# Designing a minibinder against peptide deformylase

A binder at this site on peptide deformylase from Pseudomonadota has to satisfy two kinds of chemistry at once. One part is a pocket lined with nonpolar side chains and exposed backbone. The other is a long loop crowded with glutamates, whose charges are costly to bury without partners. The enzyme removes the formyl group from the N-terminal methionine of new proteins.

Target sequence: MAIRRILTIDNAPDLAILKQVSKPVAVVDDAVRALMDDMLDTMYDAPGIGLAAVQIGELQRVVVMDLGDGPAPEGSEPAAEGEVENEDTPRVPNPRFFVNPEVLWASDETFCYEEGCLSIPEYFDEVERPARVRVAYLDRAGARIEEEIEGLYAVCFQHELDHLNGVLFIDHLSRLRRDRAMSKVKKTMRLREDA

Starting binder, 91 residues: GNEKINLPPYGFVRINFEYEDGEFEELIARVWLNKKDDSFRFLVEYEGKYFRMRLSKESTSDKLIELFRKLAKAIGKTAKRVVYKYELPKM

The two are predicted to dock like this:
């Protein structure tokens, strides 16, 4: 498992890759699972709540997410309010894996969320998306899953699916806002480089 | 302060400690909002150990600072000063 370089839009070669359409995965095998592991480690290190494979230069339709909303282990109790509890057994965050994700249905009702992207550092803006979607994907074992999702989960899923189609969240903004975003990212990355 | 804590429904909190011995340390906590009980949940890894915490979303900033002081004690330190900063999640 390895930390991979995240592509950023200020770098012209990176941007060219980020704008490409990723290819379907034929089978969820050990190579795809190894990619997922690299993606998850990269996402946690950044840190982020979602990552598409194209963001590390892999043009495959693979997404990882962790929103921290999974079920508690059987028999566990939450920490007492206002107290710190140490655990010898690690609590696993709730990582999710999506291969060949697609939206089957989207509501007319929308949800507005202030989005950010690991490939567009230090820029956040409001994006309006369908509030509820029905989605399909293959999980880490290759089983087909179909579900209806909403809230931040639906926002994140649609954001990452856009990446697989070469679409950035700033592409949903007005031309003026998108140009402003690009200028800010270039300035930010130049300052990091000069540090 | 007495202000209600304002954290994202999922994200990260950088916790900066100044300890009584003059040392400084930064910890990163994952934070998420549990919808069933309207509490913020925190998870910190420190030296291979896991520390979990919970605080009602109606809690004040002072209560959150107090919680982080308890975290310092749990890892064997005594915090002189605690500051924190949340980070919006990136996708």
């Amino acid at each position: 498992m390895a930390i991979r370089r995240i592509l950023t839009i200020d770098n012209a070669p990176d941007l060219a890759i980020l704008k490409q359409v990723s290819k379907p995965v034929a089978v969820v095998d050990d190579a795809v699972r190894a990619l997922m592991d690299d993606m998850l480690d990269t996402m946690y290190d950044a840190p982020g709540i979602g990552l598409a494979a194209v963001q590390i230069g892999e043009l495959q339709r693979v997404v990882v997410m962790d929103l921290g909303d999974g079920p508690a282990p059987e028999g566990s109790e939450p920490a007492a309010e206002g107290e710190v509890e140490n655990e010898d057994t690690p609590r696993v965050p709730n990582p999710r894996f999506f291969v060949n994700p697609e939206v089957l249905w989207a509501s007319d009702e929308t949800f507005c969320y202030e989005e950010g992207c690991l490939s567009i550092p230090e820029y956040f803006d409001e994006v309006e998306r369908p509030a509820r979607v029905r989605v399909a994907y293959l999980d880490r074992a290759g089983a087909r899953i179909e579900e209806e999702i909403e809230g931040l989960y639906a926002v994140c899923f649609q954001h990452e699916l856009d990446h697989l189609n070469g679409v950035l969240f700033i592409d949903h903004l007005s031309r003026l806002r998108r140009d402003r975003a690009m200028s800010k990212v270039k300035k930010t990355m130049r300052l990091r480089e000069d540090a | 302060g007495n202000e209600k804590i304002n954290l994202p429904p999922y994200g990260f909190v950088r916790i900066n400690f100044e300890y009584e011995d003059g040392e400084f340390e930064e910890l990163i906590a994952r934070v998420w909002l549990n919808k069933k009980d309207d509490s913020f949940r925190f998870l910190v890894e420190y030296e291979g150990k896991y520390f979990r915490m919970r605080l009602s979303k109606e809690s004040t900033s002072d209560k959150l600072i107090e919680l982080f002081r308890k975290l310092a004690k749990a890892i064997g330190k005594t915090a002189k000063r605690v500051v924190y900063k949340y980070e919006l999640p990136k996708m």

Every structure and binding outcome here was computed, and none was measured. Each mutant was compared with the parent sequence, meaning the best design up to that point.

In the starting model, the binder's C-terminal M91 lay in the pocket among target I49, V155, C156 and H159. The binder's fourth strand ran alongside the acidic loop, roughly target E77 to R91, while its first helix helped cover target V84.

## The sheet and its loops

The first mutant, Y10E/L43W, was predicted to bind better than the starting design. Binder Y10, in a loop, had rested against target I49, L67, G68 and L152 and hydrogen-bonded to the backbone of D66, whereas glutamate only grazed L67 and G68. On the third strand, binder L43 had hardly reached target R91, but tryptophan lay against E87, P90 and R91. A broad ring suits proline and the flat face of arginine, so that gain plausibly outweighed the lost tyrosine contacts, though neither edit was tested alone. Both entered the parent sequence.

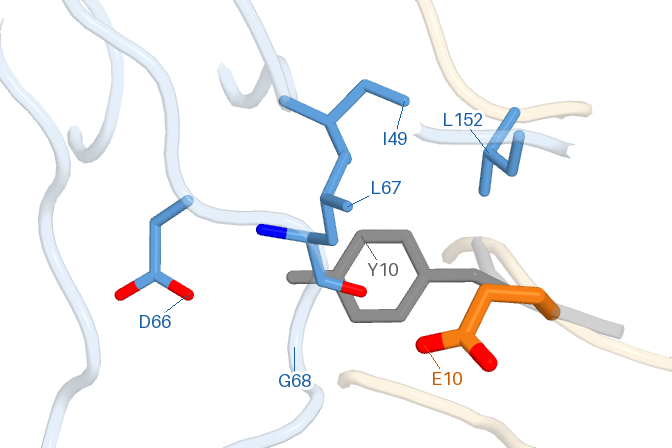
Y10E near target I49, D66, L67, G68 and L152, with the old side chain gray, the new one orange and target residues blue. The close-ups each come from a single predicted structure, whose polar contacts are dashed; the discussion ignores those that don't recur across predictions.

K36D also made predicted binding stronger, and was kept. Neither lysine nor aspartate at this binder loop position made a steady contact with the target, so the contacts do not explain the gain.

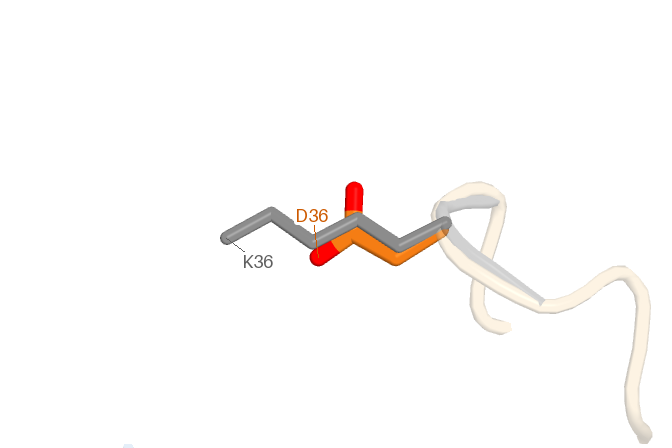
K36D, with the old binder laid onto the new pose and no target residue close enough to draw.

With R52E/L67F, the modelled grip loosened drastically, and the mutant was discarded. No reliable pose emerged, so only the old contacts can be read. Binder R52, on the fourth strand, had formed a salt bridge with target E87 and hydrogen bonds to the backbones of E77 and E85. Binder L67, in the first helix, had leaned on target G82 and E83. A glutamate facing so many carboxylates would probably be repelled, but the bulkier phenylalanine may have contributed too.

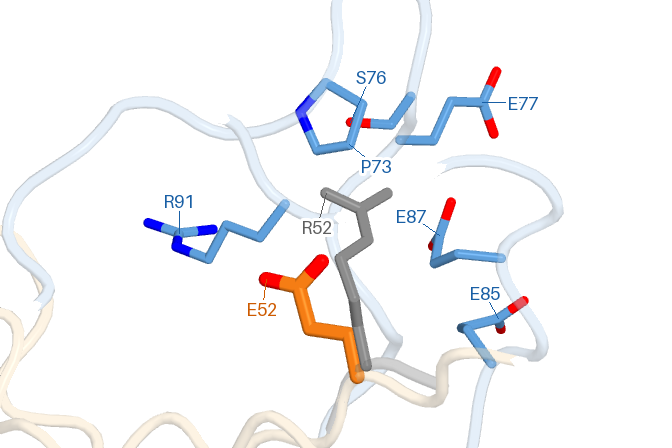
R52E among target E77, E85, E87 and R91.

P8R/P9D/W32Y/R41E stabilized the predicted complex and became the parent sequence. On the binder's third strand, R41 had only brushed target P78, whereas glutamate formed a salt bridge with target R91. On the second strand, tyrosine at 32 kept the tryptophan's contact with target R91 and added G68. Binder loop positions 8 and 9 made no steady contact before or after. Giving the target's arginine an acidic partner is an attractive explanation, although the four edits share the credit.

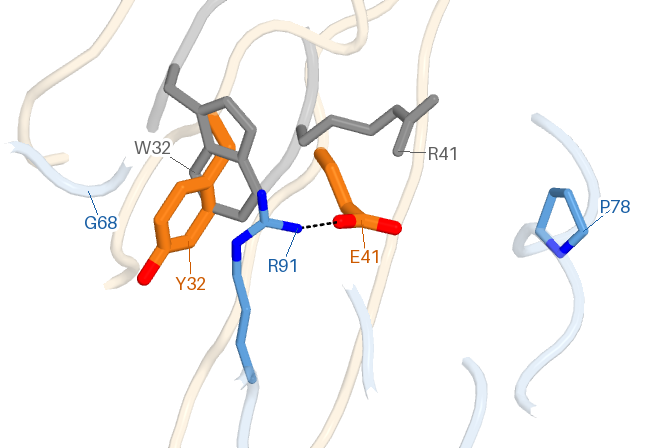
W32Y and R41E with target G68, P78 and R91.

## The fourth strand and the tail

For M53F/L55A, computed binding deteriorated, and the parent sequence stayed. Phenylalanine at 53 touched target V84 as methionine had, while alanine at 55 lost the leucine's faint contact with target E81 and G82. Nearby, binder R54 and S56 lost their backbone hydrogen bonds to target G82 and E81. This suggests that the altered side chains disturbed how the strand and loop lay together.

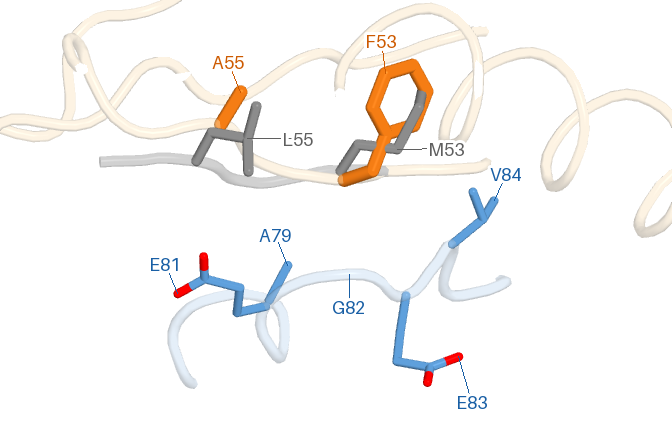
M53F and L55A beside target E81, G82, E83 and V84.

Against the same parent sequence, M53F/K90Y gave greatly diminished predicted binding and was dropped. F53 again touched target V84. In the binder's tail, tyrosine at 90 spread over target G116, C117, L118, P121 and F124, but gave up the lysine's salt bridge to target E122, bonding to its backbone instead. Binder M91 also lost its backbone hydrogen bond to target L118. The ring may have unsettled the terminal residue, though M53F prevents a clean attribution.

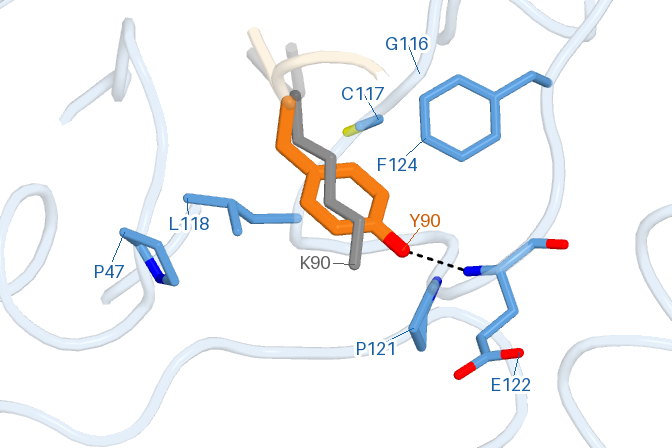
K90Y against target G116, C117, L118, P121, E122 and F124.

By the calculation, E10K/R52F/L55F/L71K would make binding far weaker, and it was set aside. The pose shifted: binder F52 paired its backbone with target G82, where arginine had paired with E85, and binder Y50 lost its pairing with target E87. Lysine at 71 abandoned the leucine's contact with target V84, as one might expect of a charge put in a nonpolar patch. Binder K10 only grazed target L152, and F55 made no steady contact. The strand appears to have slipped out of register, for reasons that cannot be pinned on one edit.

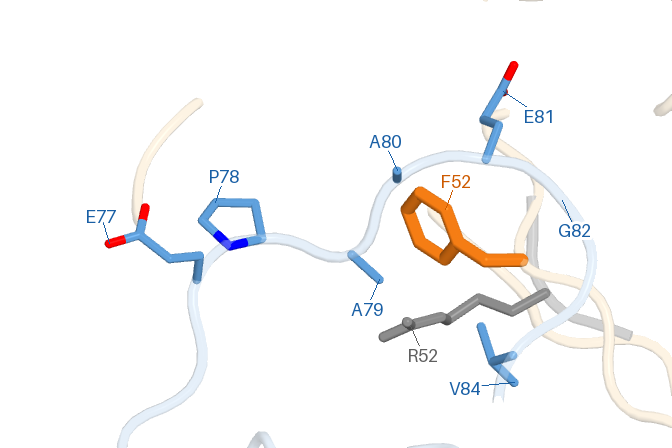
R52F along target E77, P78, A79, G82 and V84.

The predicted grip of R30K/F51V/R54Y loosened sharply, so it too was left behind. Binder V51 still touched target V84 but no longer reached N86, and binder L71 lost V84. Tyrosine at 54 kept the backbone pairing with target G82, yet lost the arginine's hydrogen bond to target A79 and its contact with E81. Binder K30 merely brushed target Y44, where arginine had no steady partner. Thinner coverage of the acidic loop is the likely cause.

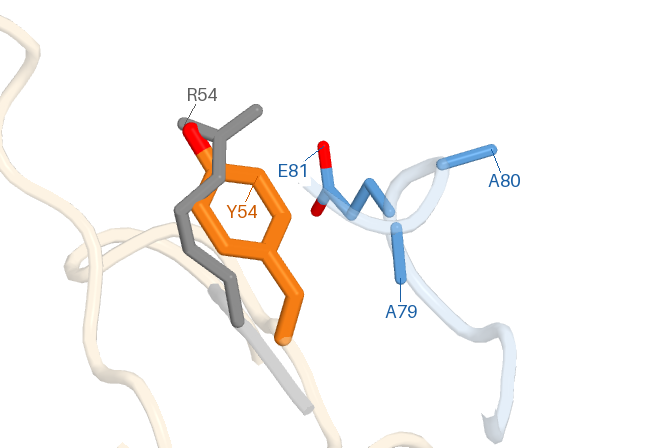
R54Y beside target A79, A80 and E81.

## The pocket and the helix

L88R left the modelled stability of the complex about unchanged and was not adopted. Leucine in the binder's tail had lain against target E114 and F124. Arginine kept both contacts and added a salt bridge and a hydrogen bond to E114. Exposed ion pairs often barely repay the cost of shedding water, which may be why this one brought no clear gain.

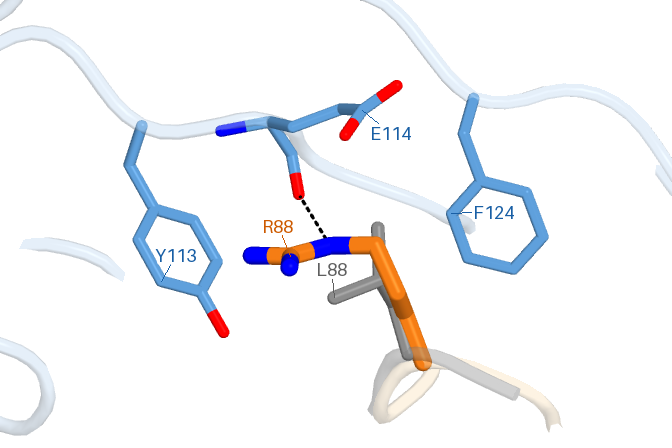
L88R with target Y113, E114 and F124.

F51V/K70I/A74L sent predicted binding well below that of the parent sequence, which was retained. Binder V51 scarcely reached target V84 and N86, both of which phenylalanine had covered. In the helix, I70 and L74 touched target V84, but the lysine's salt bridge to target E83 and hydrogen bond to G82 were gone, and binder L71 lost V84. Extra nonpolar bulk apparently could not replace the ring and the polar links.

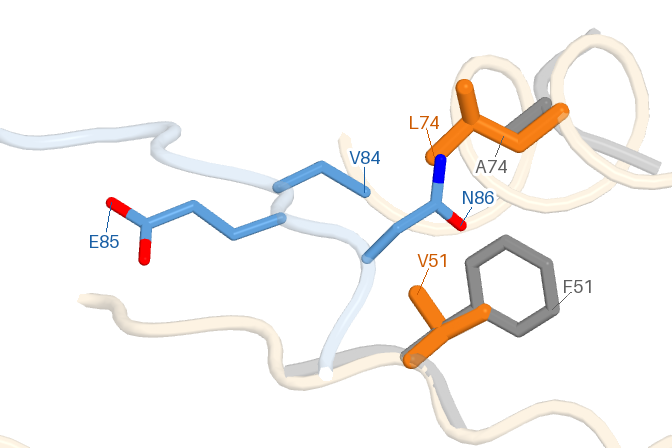
F51V and A74L around target V84, E85 and N86.

M91F produced no appreciable change in computed binding, and methionine stayed. Phenylalanine occupied the same pocket, added contacts with target Y113 and L152, and preserved the backbone pairing with G116 and L118, although a hydrogen bond to H159 disappeared. The pocket seems to accept either nonpolar side chain.

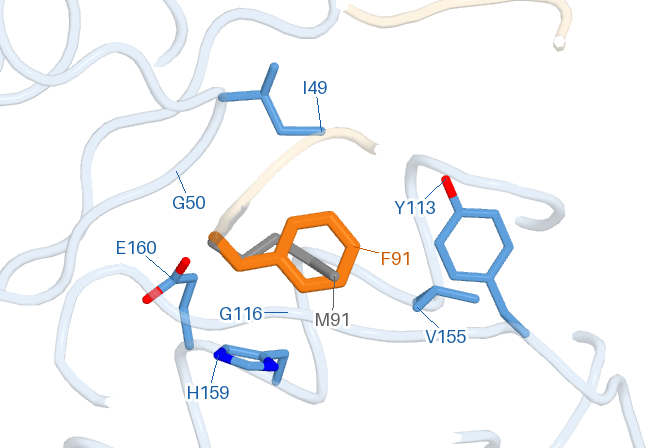
M91F among target I49, Y113, G116, V155 and H159.

E10Q/F12Y/L67Y was predicted to make binding much weaker and was not kept. Binder Q10 remained marginal, while Y12, on the first strand, kept its contact with target P47 and added a hydrogen bond to G48. Tyrosine at binder position 67 hydrogen-bonded to target G82 but lost the leucine's contact with E83. Meanwhile binder R54 lost its hold on target A79, E81 and G82. The ring at 67 may have displaced the loop, which would also fit the earlier result with L67F, though neither edit was isolated.

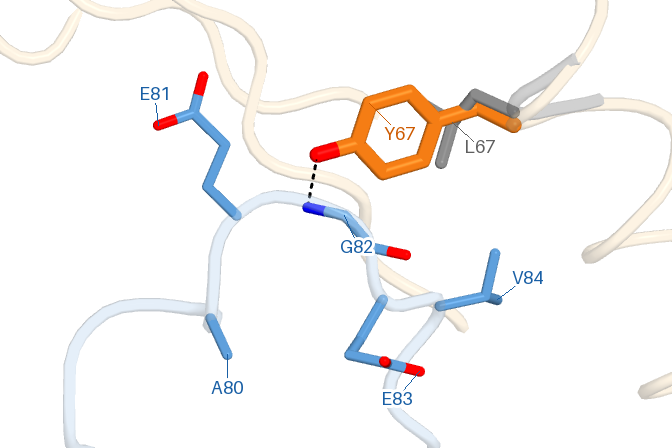
L67Y against target E81, G82, E83 and V84.

## Along the acidic loop

With N6G/N34D/R52S, the modelled grip tightened, and all three edits joined the parent sequence. Binder positions 6 and 34 had no steady target contact in either form. Serine at 52 gave up the arginine's salt bridge to target E87 and its reach toward E77, but kept the backbone pairing with E85 and hydrogen-bonded to E87. Elsewhere, binder R8 gained a salt bridge to target E114. A positive charge at 52 was evidently dispensable, though serine itself cannot be credited with the gain.

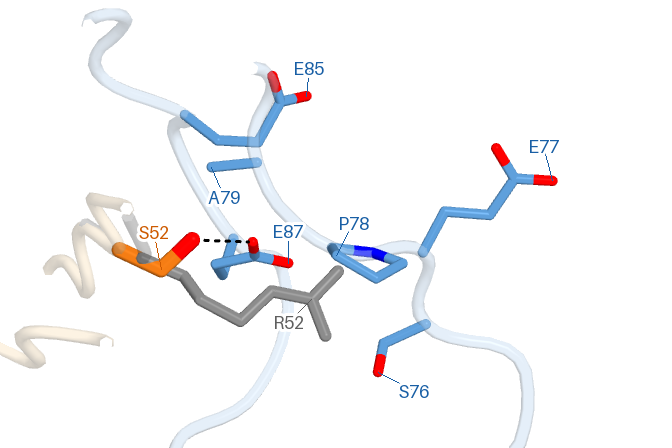
R52S beside target E77, P78, A79, E85 and E87.

R14A/I28Y/E41V/F51L strongly destabilized the predicted complex and was passed over. Binder V41 could not form the salt bridge with target R91, Y28 lost the isoleucine's contact with target P47, and A14 lost a faint touch on A46 and P47. Binder L51 still reached target V84 and N86, so the losses across the sheet offer the more visible explanation.

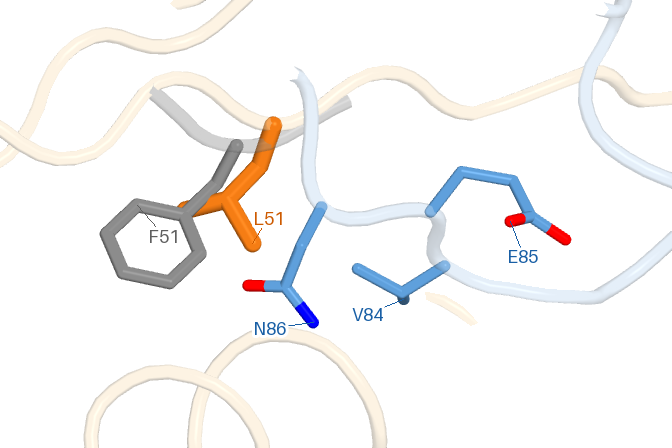
F51L with target V84, E85 and N86.

For Y32W/E41R/W43L/S52R, which restored four starting residues, computed binding fell steeply, and the parent sequence stood. Binder R52 formed salt bridges with target E85 and E87. However, binder R41 lost the ion pair with target R91, L43 gave up the tryptophan's broad contact with target P73, E87, P90 and R91, and W32 lost target G68. Taken together, the losses suggest that enclosing target R91 mattered more than neutralizing those glutamates.

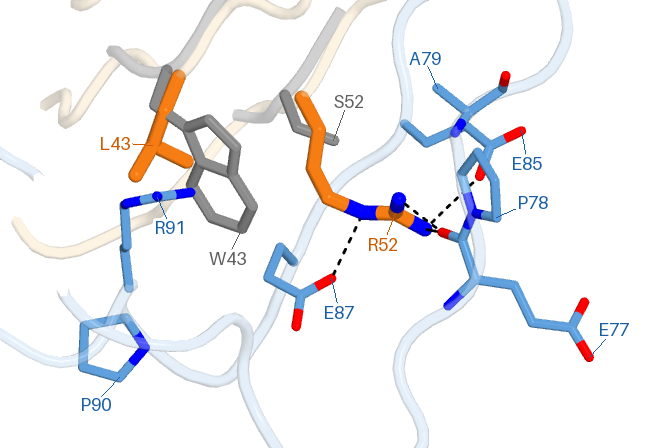
S52R and W43L with target E77, E85, E87, P90 and R91.

Relative to the parent sequence, S56A/E87N greatly diminished predicted binding, yielded no dependable pose and was discarded. Binder S56 had hydrogen-bonded to target E81 through its backbone, which alanine could also do. Binder E87, on the fifth strand, had sat near the like charge of target E122, so neutralizing it might have been expected to help. The old contacts do not account for this result.

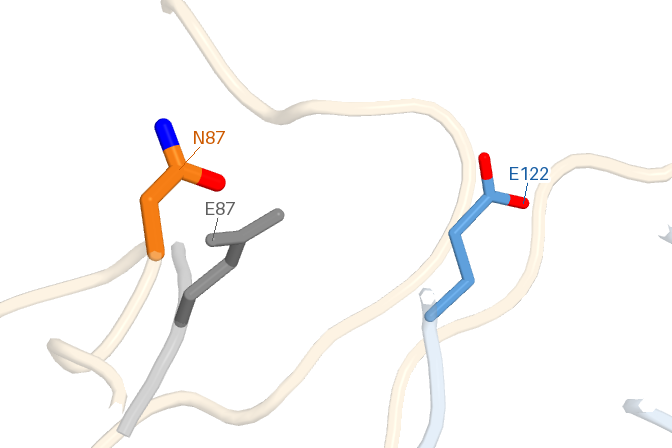
Binder edit E87N near target E122.

## What the target asks of a binder

The best design carried N6G/P8R/P9D/Y10E/W32Y/N34D/K36D/R41E/L43W/R52S. It had a confidently modelled interface and was predicted to bind far better than the starting design.

Final sequence: GNEKIGLRDEGFVRINFEYEDGEFEELIARVYLDKDDDSFEFWVEYEGKYFSMRLSKESTSDKLIELFRKLAKAIGKTAKRVVYKYELPKM

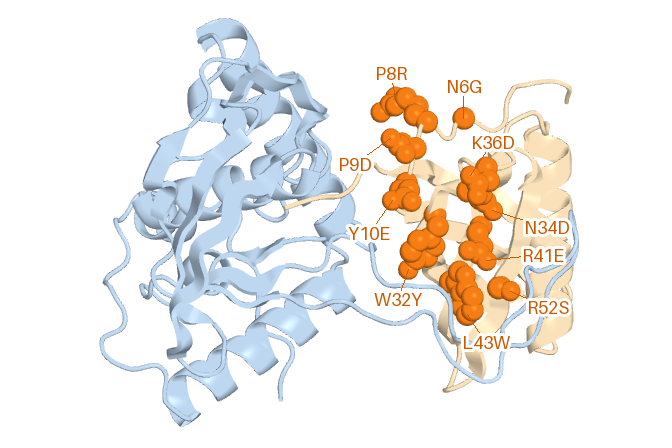
The final complex, with the target pale blue, the binder pale orange and side chains that differ from the start shown as orange spheres.

Most edits were tested in groups, so the evidence is firmer for patches than for single residues. At the pocket, the predictions favor methionine or phenylalanine at binder position 91, with its backbone paired to target G116 and L118. Lysine fared better than tyrosine at 90, and either leucine or arginine served at 88.

Around target R91, they favor an acid at binder position 41, tryptophan at 43 and tyrosine at 32. Binder F12 and I28 provide nonpolar cover for target P47.

Along the acidic loop, they favor a fourth strand held in register, with binder positions 50, 52 and 54 pairing with the backbones of target E87, E85 and G82. Serine suffices at 52, and arginine was retained at 54. Binder F51, M53 and L71 supply nonpolar contact with target V84, while K70 answers the charge of target E83.

The predictions argue against an acid at binder position 52, a charge at 71, a smaller residue at 51, and aromatic rings at 52, 53, 54 or 67, each seen only alongside other edits. They also caution against changing binder S56 and E87 together, and against adding side-chain contacts at the expense of backbone pairing.